The target is the XisI protein from Cyanophyceae.

Target sequence: MTKSSNYRQIIKKLLTGYYEMAVQGSINLNKIELDKLETDERLAFDEERDQYLWFCSGWEGKNRVRHINMYLQIKDSKIWVEEDNTDLWVVDDLLAAGIPKQDIVLGFHHPSKRAFTEFAPV

Starting binder sequence: SKPFFEVKLSSGTILYFGRRGIYSEENGKLVLFFQNREFQKRVLKRLLDEDAKEKIRELFRSQGVELSDEDLEKVRKSFKEFYEELKKELQ

Predicted starting complex, target first:
Amino acid sequence: MTKSSNYRQIIKKLLTGYYEMAVQGSINLNKIELDKLETDERLAFDEERDQYLWFCSGWEGKNRVRHINMYLQIKDSKIWVEEDNTDLWVVDDLLAAGIPKQDIVLGFHHPSKRAFTEFAPV
Amino acid sequence: SKPFFEVKLSSGTILYFGRRGIYSEENGKLVLFFQNREFQKRVLKRLLDEDAKEKIRELFRSQGVELSDEDLEKVRKSFKEFYEELKKELQ
Repeated sequence: MTKSSNYRQIIKKLLTGYYEMAVQGSINLNKIELDKLETDERLAFDEERDQYLWFCSGWEGKNRVRHINMYLQIKDSKIWVEEDNTDLWVVDDLLAAGIPKQDIVLGFHHPSKRAFTEFAPV
Repeated sequence: SKPFFEVKLSSGTILYFGRRGIYSEENGKLVLFFQNREFQKRVLKRLLDEDAKEKIRELFRSQGVELSDEDLEKVRKSFKEFYEELKKELQ
């Protein structure tokens, strides 16, 4: 198994796990009538281009709801965290899955800021 | 990550309030998962409504955590504190 193939499996497992927890949470909140949004959680994986999204979409009344929970990509054999509205906890989960810091890029940071982190700048 | 605070229930169960949600040490179970900050704000604000008291008890019970009336008031106070803390961090 190549490094990138391993990383694809880790990313899909993590995002699928988060997605399943969110779907179950929405079911539970609906059952007790705490959430009135007409939204759905979504996964979108493009393994040919290594783009991995977990997002939600729908409606709050007449207002369009669209929100990226997490967007990861694999680029140059490294995992780029492009968007994480879970306050960088995905990085902790990536580390716990055995991915070294030098293979993680904080893509949500401007390139000039990445040199001051423990993670790869590119 | 480290929770913002802990709530000890009358049963001795400890609840942890953190960025990923609310979980119980004794069950090792996540009571409420916060998938994003907008979800956090919306749900926490709703949980503070007066008509949400029974719904809070039902939510926790569905996850194996029984709340007495005293526990429920502690939990609601913690929801308020958490909501206020979240608002500060979004400034």

All structures here are computed, and every gain, loss or lack of change in binding is a prediction rather than a measurement.

## Candidate 1

Phe39Leu and Ala52Arg alter the binder's first and second helices. Phe39 rests against target Leu29, while Ala52 only grazes target Leu34. Predicted binding is weaker, so the starting sequence remains the working design. No reliable pose emerges. Leucine may cover the hydrophobic patch less well than a ring, but its effect cannot be separated from the arginine's.

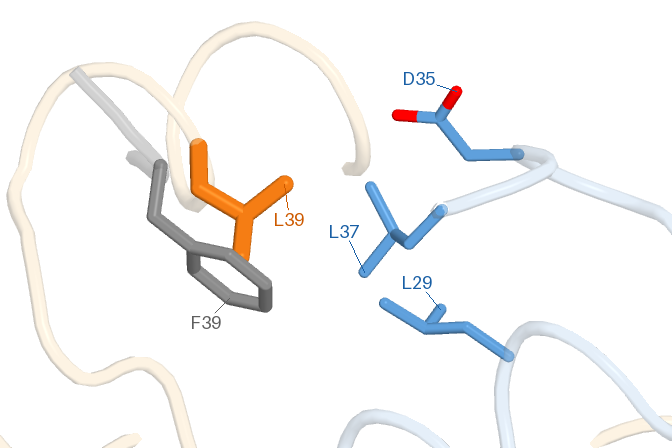
Phe39Leu near target Leu29, Asp35 and Leu37, with the old side chain gray, the new one orange and target residues blue. These views use one predicted model apiece and draw its polar contacts as dashes; only those that persist from model to model count as bonds in the text.

## Candidate 2

Tyr23Phe removes a hydroxyl from a residue in the binder's third strand that has no lasting contact with the target. Predicted binding is stronger, and the substitution is kept.

Phe23 makes no consistent contact either. Elsewhere, the backbones of binder Leu30 and Val31 gain hydrogen bonds to target Asn28, and Leu30 meets target Gln24, although binder Lys55 loses its salt bridge to target Glu33. The benefit may be indirect, through better seating of the neighboring strand.

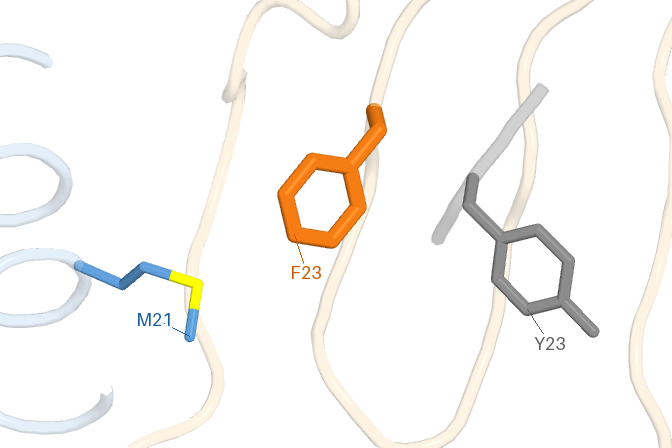
Tyr23Phe, shown with target Met21.

## Candidate 3

Phe39Trp and Val43Tyr enlarge first-helix residues that both lie against target Leu29. The pair weakens predicted binding and is dropped. Tyr43 still touches Leu29, but Trp39 settles against target Leu37 and Thr39 instead. Extra bulk may spoil the fit around the leucine, though neither substitution is tested alone.

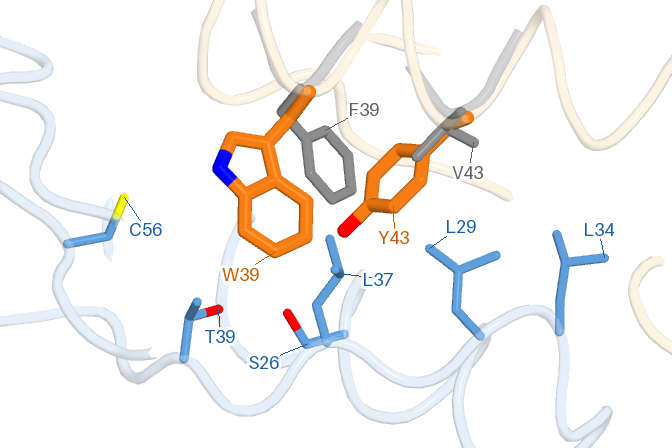
Phe39Trp and Val43Tyr among target Leu29, Leu34, Leu37 and Thr39.

## Candidate 4

Val31Ile and Phe33Ala fall in the binder's fourth strand. Val31 hydrogen-bonds through its backbone to target Asn28, and Phe33 nestles among target Met21, Ala22, Trp54 and Leu88. Binding is predicted to be weaker, and the working design stands. The candidate cannot be placed with confidence. A plausible cause is that alanine's methyl group cannot fill the hydrophobic space the ring leaves.

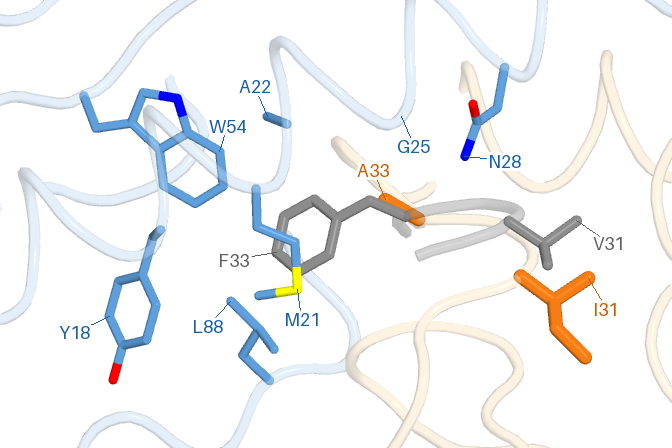
Phe33Ala and Val31Ile with target Met21, Ala22, Asn28, Trp54 and Leu88.

## Candidate 5

In the first helix, Glu38Arg reverses a charge that just brushes target His67, and Phe39Ile replaces the ring lying on target Leu29. Predicted binding weakens, so neither is kept. Without a dependable pose, contacts cannot explain this. As in candidate 1, losing the ring may matter, but so may the added positive charge.

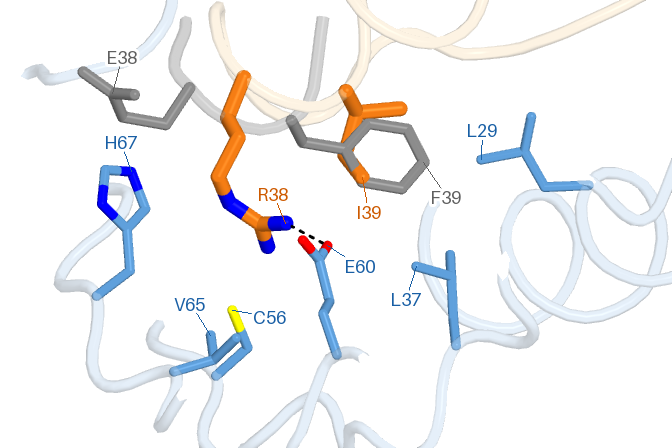
Phe39Ile and Glu38Arg with target Leu29, Leu37, Glu60 and His67.

## Candidate 6

Gln35Pro changes the loop before the first helix, where the glutamine touches target Ala22 and Trp54 and hydrogen-bonds to target Glu41. Predicted binding is much weaker, and the candidate is set aside. Its placement on the target is uncertain. Proline lacks the side-chain amide and restricts the backbone, which the loop may not accommodate in this particular sequence.

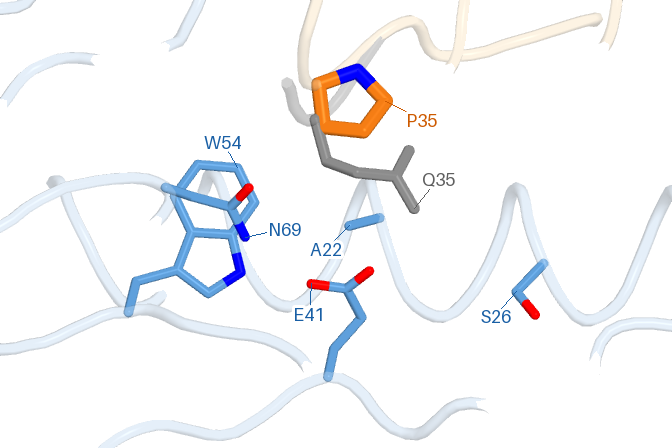
Gln35Pro with target Ala22, Glu41 and Trp54.

## Candidate 7

Leu30Val now accompanies Gln35Pro. Leu30, in a binder loop, contacts target Met21 and Gln24 and bonds through its backbone to target Asn28; Gln35 meets target Ala22, Glu41 and Trp54. Together the substitutions give stronger predicted binding, and both enter the working design.

Val30 retains leucine's contacts, while Pro35 forms a backbone-to-backbone hydrogen bond with target Asp87. Binder Arg37 gains a backbone bond to Asp87 but leaves target Asn85 and Thr86, and binder Asn36 loses its bond to target Asn69. Only Leu30Val separates this candidate from the previous one, so the substitutions may cooperate. Perhaps the shorter valine lets the stiffened loop settle, though its unchanged contacts do not show how.

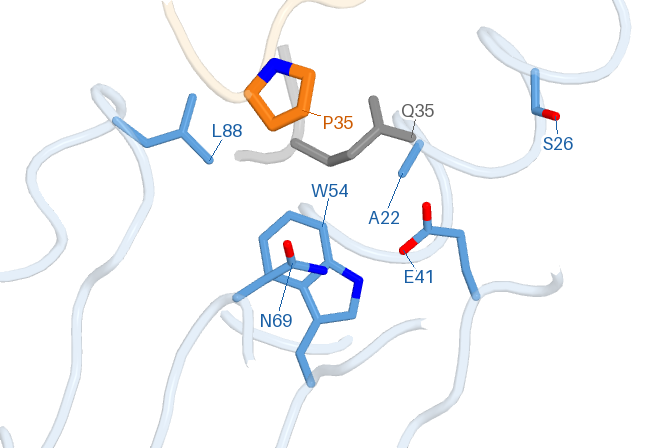
Gln35Pro with target Ala22, Glu41, Trp54, Asn69 and Leu88.

## Candidate 8

Arg20Met is paired with Leu59Val. The binder's loop residue Arg20 lies against target Leu88, bonds to its backbone and forms a salt bridge with target Asp93. Leu59, in the second helix, touches target Asn28 and Ile32. Predicted binding is far weaker, and the pair is discarded.

The binder shifts position. Met20 touches target Asp87 and Leu88 without arginine's polar bonds, and Val59 adds target Lys31 to leucine's partners. Losing those bonds probably contributes, but both substitutions may share the cost.

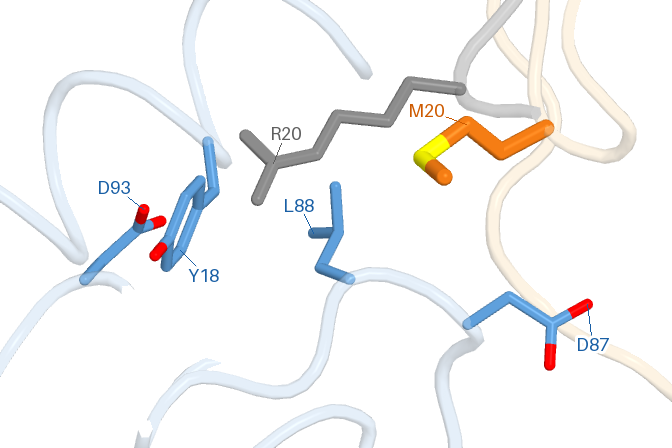
Arg20Met with target Asp87, Leu88 and Asp93.

## Candidate 9

Leu59Val and Gln63His both sit in the second helix, where Leu59 contacts target Asn28 and Ile32, and Gln63 hydrogen-bonds to that asparagine. The result is much weaker predicted binding, so neither carries forward. His63 preserves the bond, while Val59 touches target Asn28 and Lys31 but misses Ile32. Valine may be too short to pack well, although it does reach Ile32 in candidate 8 and is never tested alone.

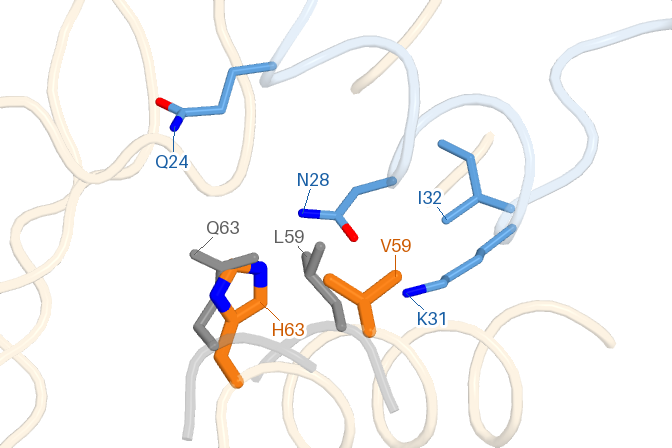
Leu59Val and Gln63His with target Asn28, Lys31 and Ile32.

## Candidate 10

Phe33Pro removes the strand's ring from target Met21, Ala22 and Leu88, and Arg46Val shortens a first-helix residue that skims target Leu34. Predicted binding weakens sharply, leaving the working design unchanged.

In a displaced pose, Pro33 meets target Met21 and Gly25, Val46 meets target Ile32, and binder Val30 loses its contacts. Proline suits strands poorly and offers little hydrophobic surface, which may account for the rearrangement.

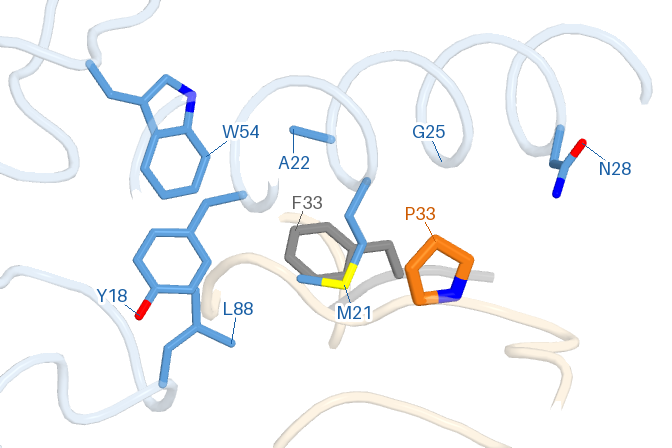
Phe33Pro with target Met21, Ala22, Gly25 and Leu88.

## Candidate 11

Val31Ile is combined with Asn36Arg. The backbone of Val31 bonds to target Asn28, while Asn36, in the loop, scarcely reaches target Asn85 and Asp87. This candidate is predicted to bind more strongly and becomes the working design.

Ile31 keeps the backbone bond. Arg36 lies against target His67 and hydrogen-bonds to the target's His67, Asn69 and Asn85 backbone. Binder Pro35 also gains packing against target Leu88, as does binder Gln63 against Asn28. Arginine's reach and hydrogen-bond donors offer a likely explanation, though Ile31 may contribute.

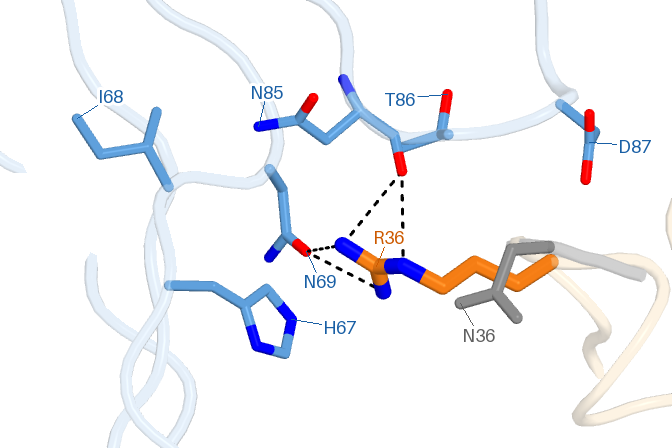
Asn36Arg with target His67, Asn69, Asn85 and Asp87.

## Candidate 12

Arg20Phe replaces the arginine that engages target Leu88 and Asp93, and Gln63Asn shortens a side chain that touches and hydrogen-bonds to target Asn28. Predicted binding is much weaker, and both are dropped. Phe20 rests on target Asp87 and Leu88 without the salt bridge or hydrogen bond, while Asn63 hardly reaches Asn28. From this pair alone, either loss could be responsible.

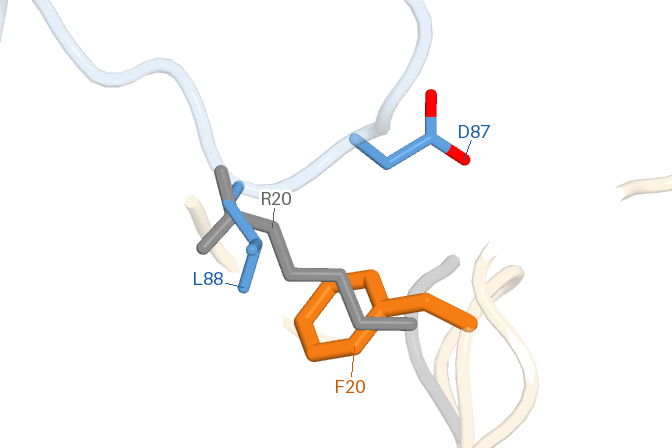
Arg20Phe with target Asp87 and Leu88, the old binder overlaid on the new pose.

## Candidate 13

Gln63Asn is now made alone, at the helix position facing target Asn28. Predicted binding is essentially unchanged, and the working design keeps glutamine. Here Asn63 does hydrogen-bond to Asn28, suggesting that the shorter amide can serve when the rest of the binder is unaltered.

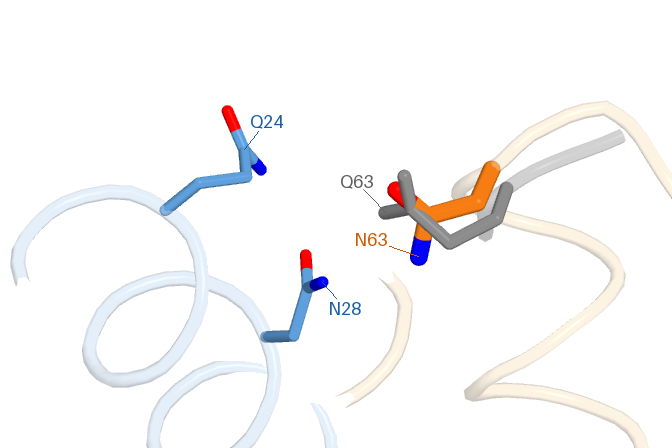
Gln63Asn with target Gln24 and Asn28.

## Candidate 14

Arg20Phe is also made alone, replacing the partner of target Leu88 and Asp93. Far weaker predicted binding follows, so arginine stays.

Phe20 again touches target Asp87 and Leu88, and binder Arg36 loses its bonds to target His67 and Asn69. New contacts elsewhere, including a salt bridge from binder Arg19 to Asp87, do not compensate. This substitution is enough to account for candidate 12. Like methionine, phenylalanine supplies packing where the site appears to need charge and hydrogen bonding.

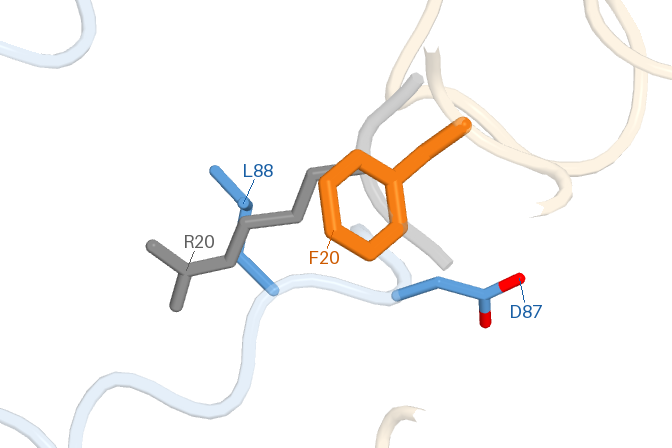
Arg20Phe beside target Asp87 and Leu88, with the old binder superimposed on the new pose.

## Candidate 15

Arg36Asn restores the original residue where arginine bonds to target His67, Asn69 and Asn85, and Gln40Lys changes a first-helix position with no persistent target contact. Predicted binding is weaker, and neither is adopted. Asn36 only brushes target Asn85, Thr86 and Asp87, and Lys40 just grazes Asp87. Asparagine seems too short to replace arginine here, although the lysine's effect is not isolated.

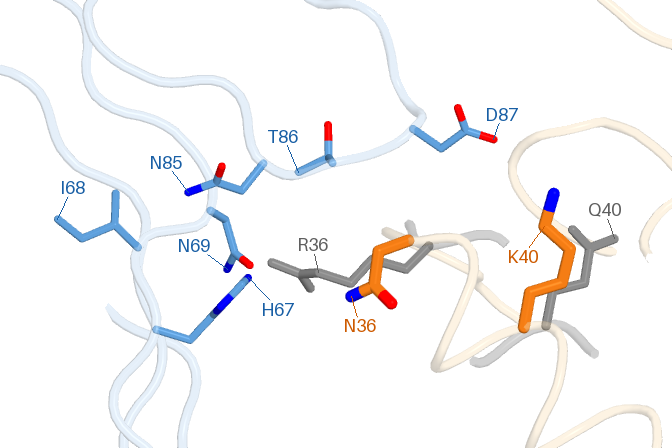
Arg36Asn and Gln40Lys with target His67, Asn69, Asn85 and Asp87.

## Candidate 16

Val30Ile enlarges the loop residue contacting target Met21, Gln24 and Asn28, while Arg42Lys exchanges the first-helix residue salt-bridged to target Glu60. Binding is predicted to be much weaker, so the working design stands.

Both new residues keep those partners, so their own contacts do not explain the drop. Binder Phe23, however, loses a contact with target Met21, and binder Pro35 loses its bond to target Asp87 and its packing against Leu88. Alongside candidates 6 and 7, this suggests that extra bulk at position 30 unsettles the proline loop, though Lys42 may also matter.

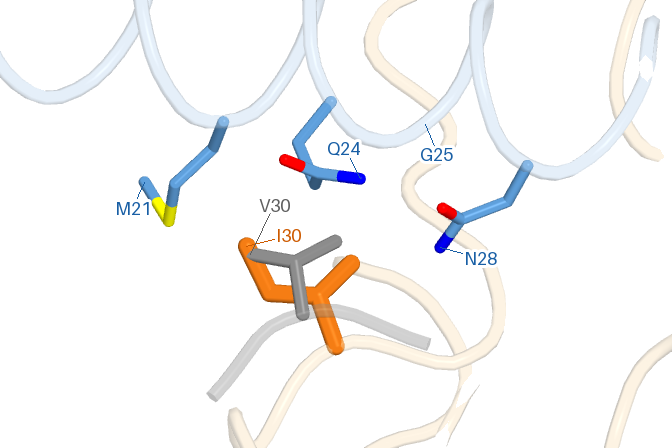
Val30Ile with target Met21, Gln24, Gly25 and Asn28.

## Candidate 17

Arg19Ser and Arg36Leu replace loop arginines. Arg19 bonds to the backbone of target Asp87 and leans on target Trp89; Arg36 bonds to target His67, Asn69 and Asn85. Predicted binding becomes far weaker, and the pair is not kept.

The pose moves, leaving Ser19 and Leu36 in only glancing contact with the target loop around Asp87, and binder Arg20 loses its bond to target Leu88. Serine probably lacks the reach, and leucine the polar groups, to hold this loop.

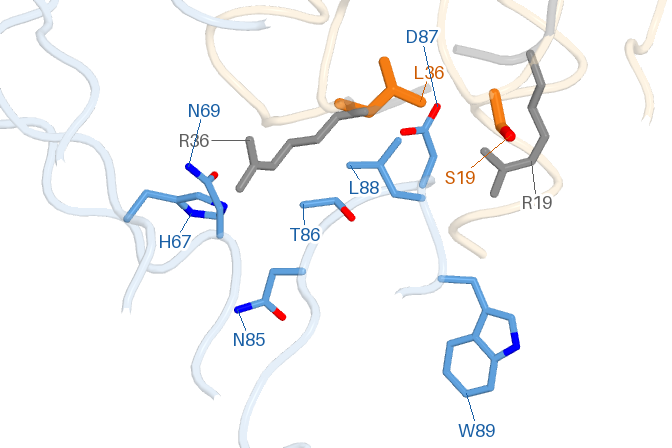
Arg36Leu and Arg19Ser with target His67, Asn69, Asn85, Asp87 and Trp89.

## What the predictions favor

The best design is candidate 11, carrying Tyr23Phe, Leu30Val, Val31Ile, Gln35Pro and Asn36Arg. Its predicted binding is much stronger than that of the starting binder, and its interface is modelled with confidence.

Final binder sequence: SKPFFEVKLSSGTILYFGRRGIFSEENGKVILFFPRREFQKRVLKRLLDEDAKEKIRELFRSQGVELSDEDLEKVRKSFKEFYEELKKELQ

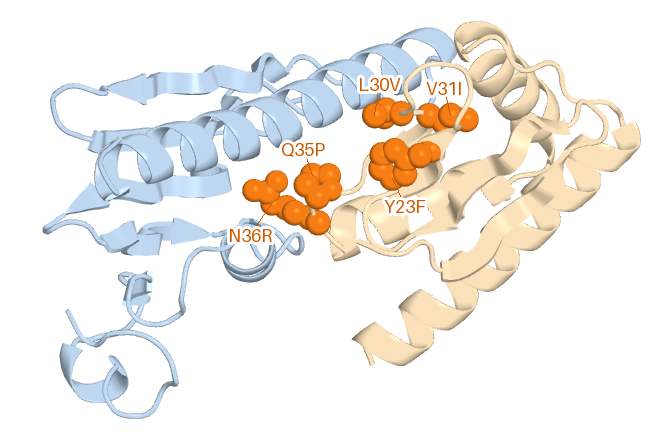
The final complex, with the target pale blue, the binder pale orange and side chains that differ from the start as orange spheres.

Along the target's stretch from Met21 to Leu34, the predictions favor hydrophobic side chains of well-matched size: phenylalanine at binder positions 23, 33 and 39, valine at 43 and leucine at 59. Target Asn28 takes hydrogen bonds from the binder backbone at 30 and 31 and from either glutamine or asparagine at 63.

Around the target loop from Asn85 to Trp89, they favor long, positively charged hydrogen-bond donors. The clearest case is binder Arg20, which also pairs with target Asp93; support for binder Arg19 and Arg36 comes from paired substitutions. Binder Pro35 meets this loop backbone to backbone, but is favored only alongside Val30.

The predictions argue against a nonpolar residue at binder position 20. With the caution that paired substitutions require, they also discourage removing the ring at 33, resizing the residue at 39, shortening those at 19, 36 or 59, and putting anything larger than valine at 30 when Pro35 is present.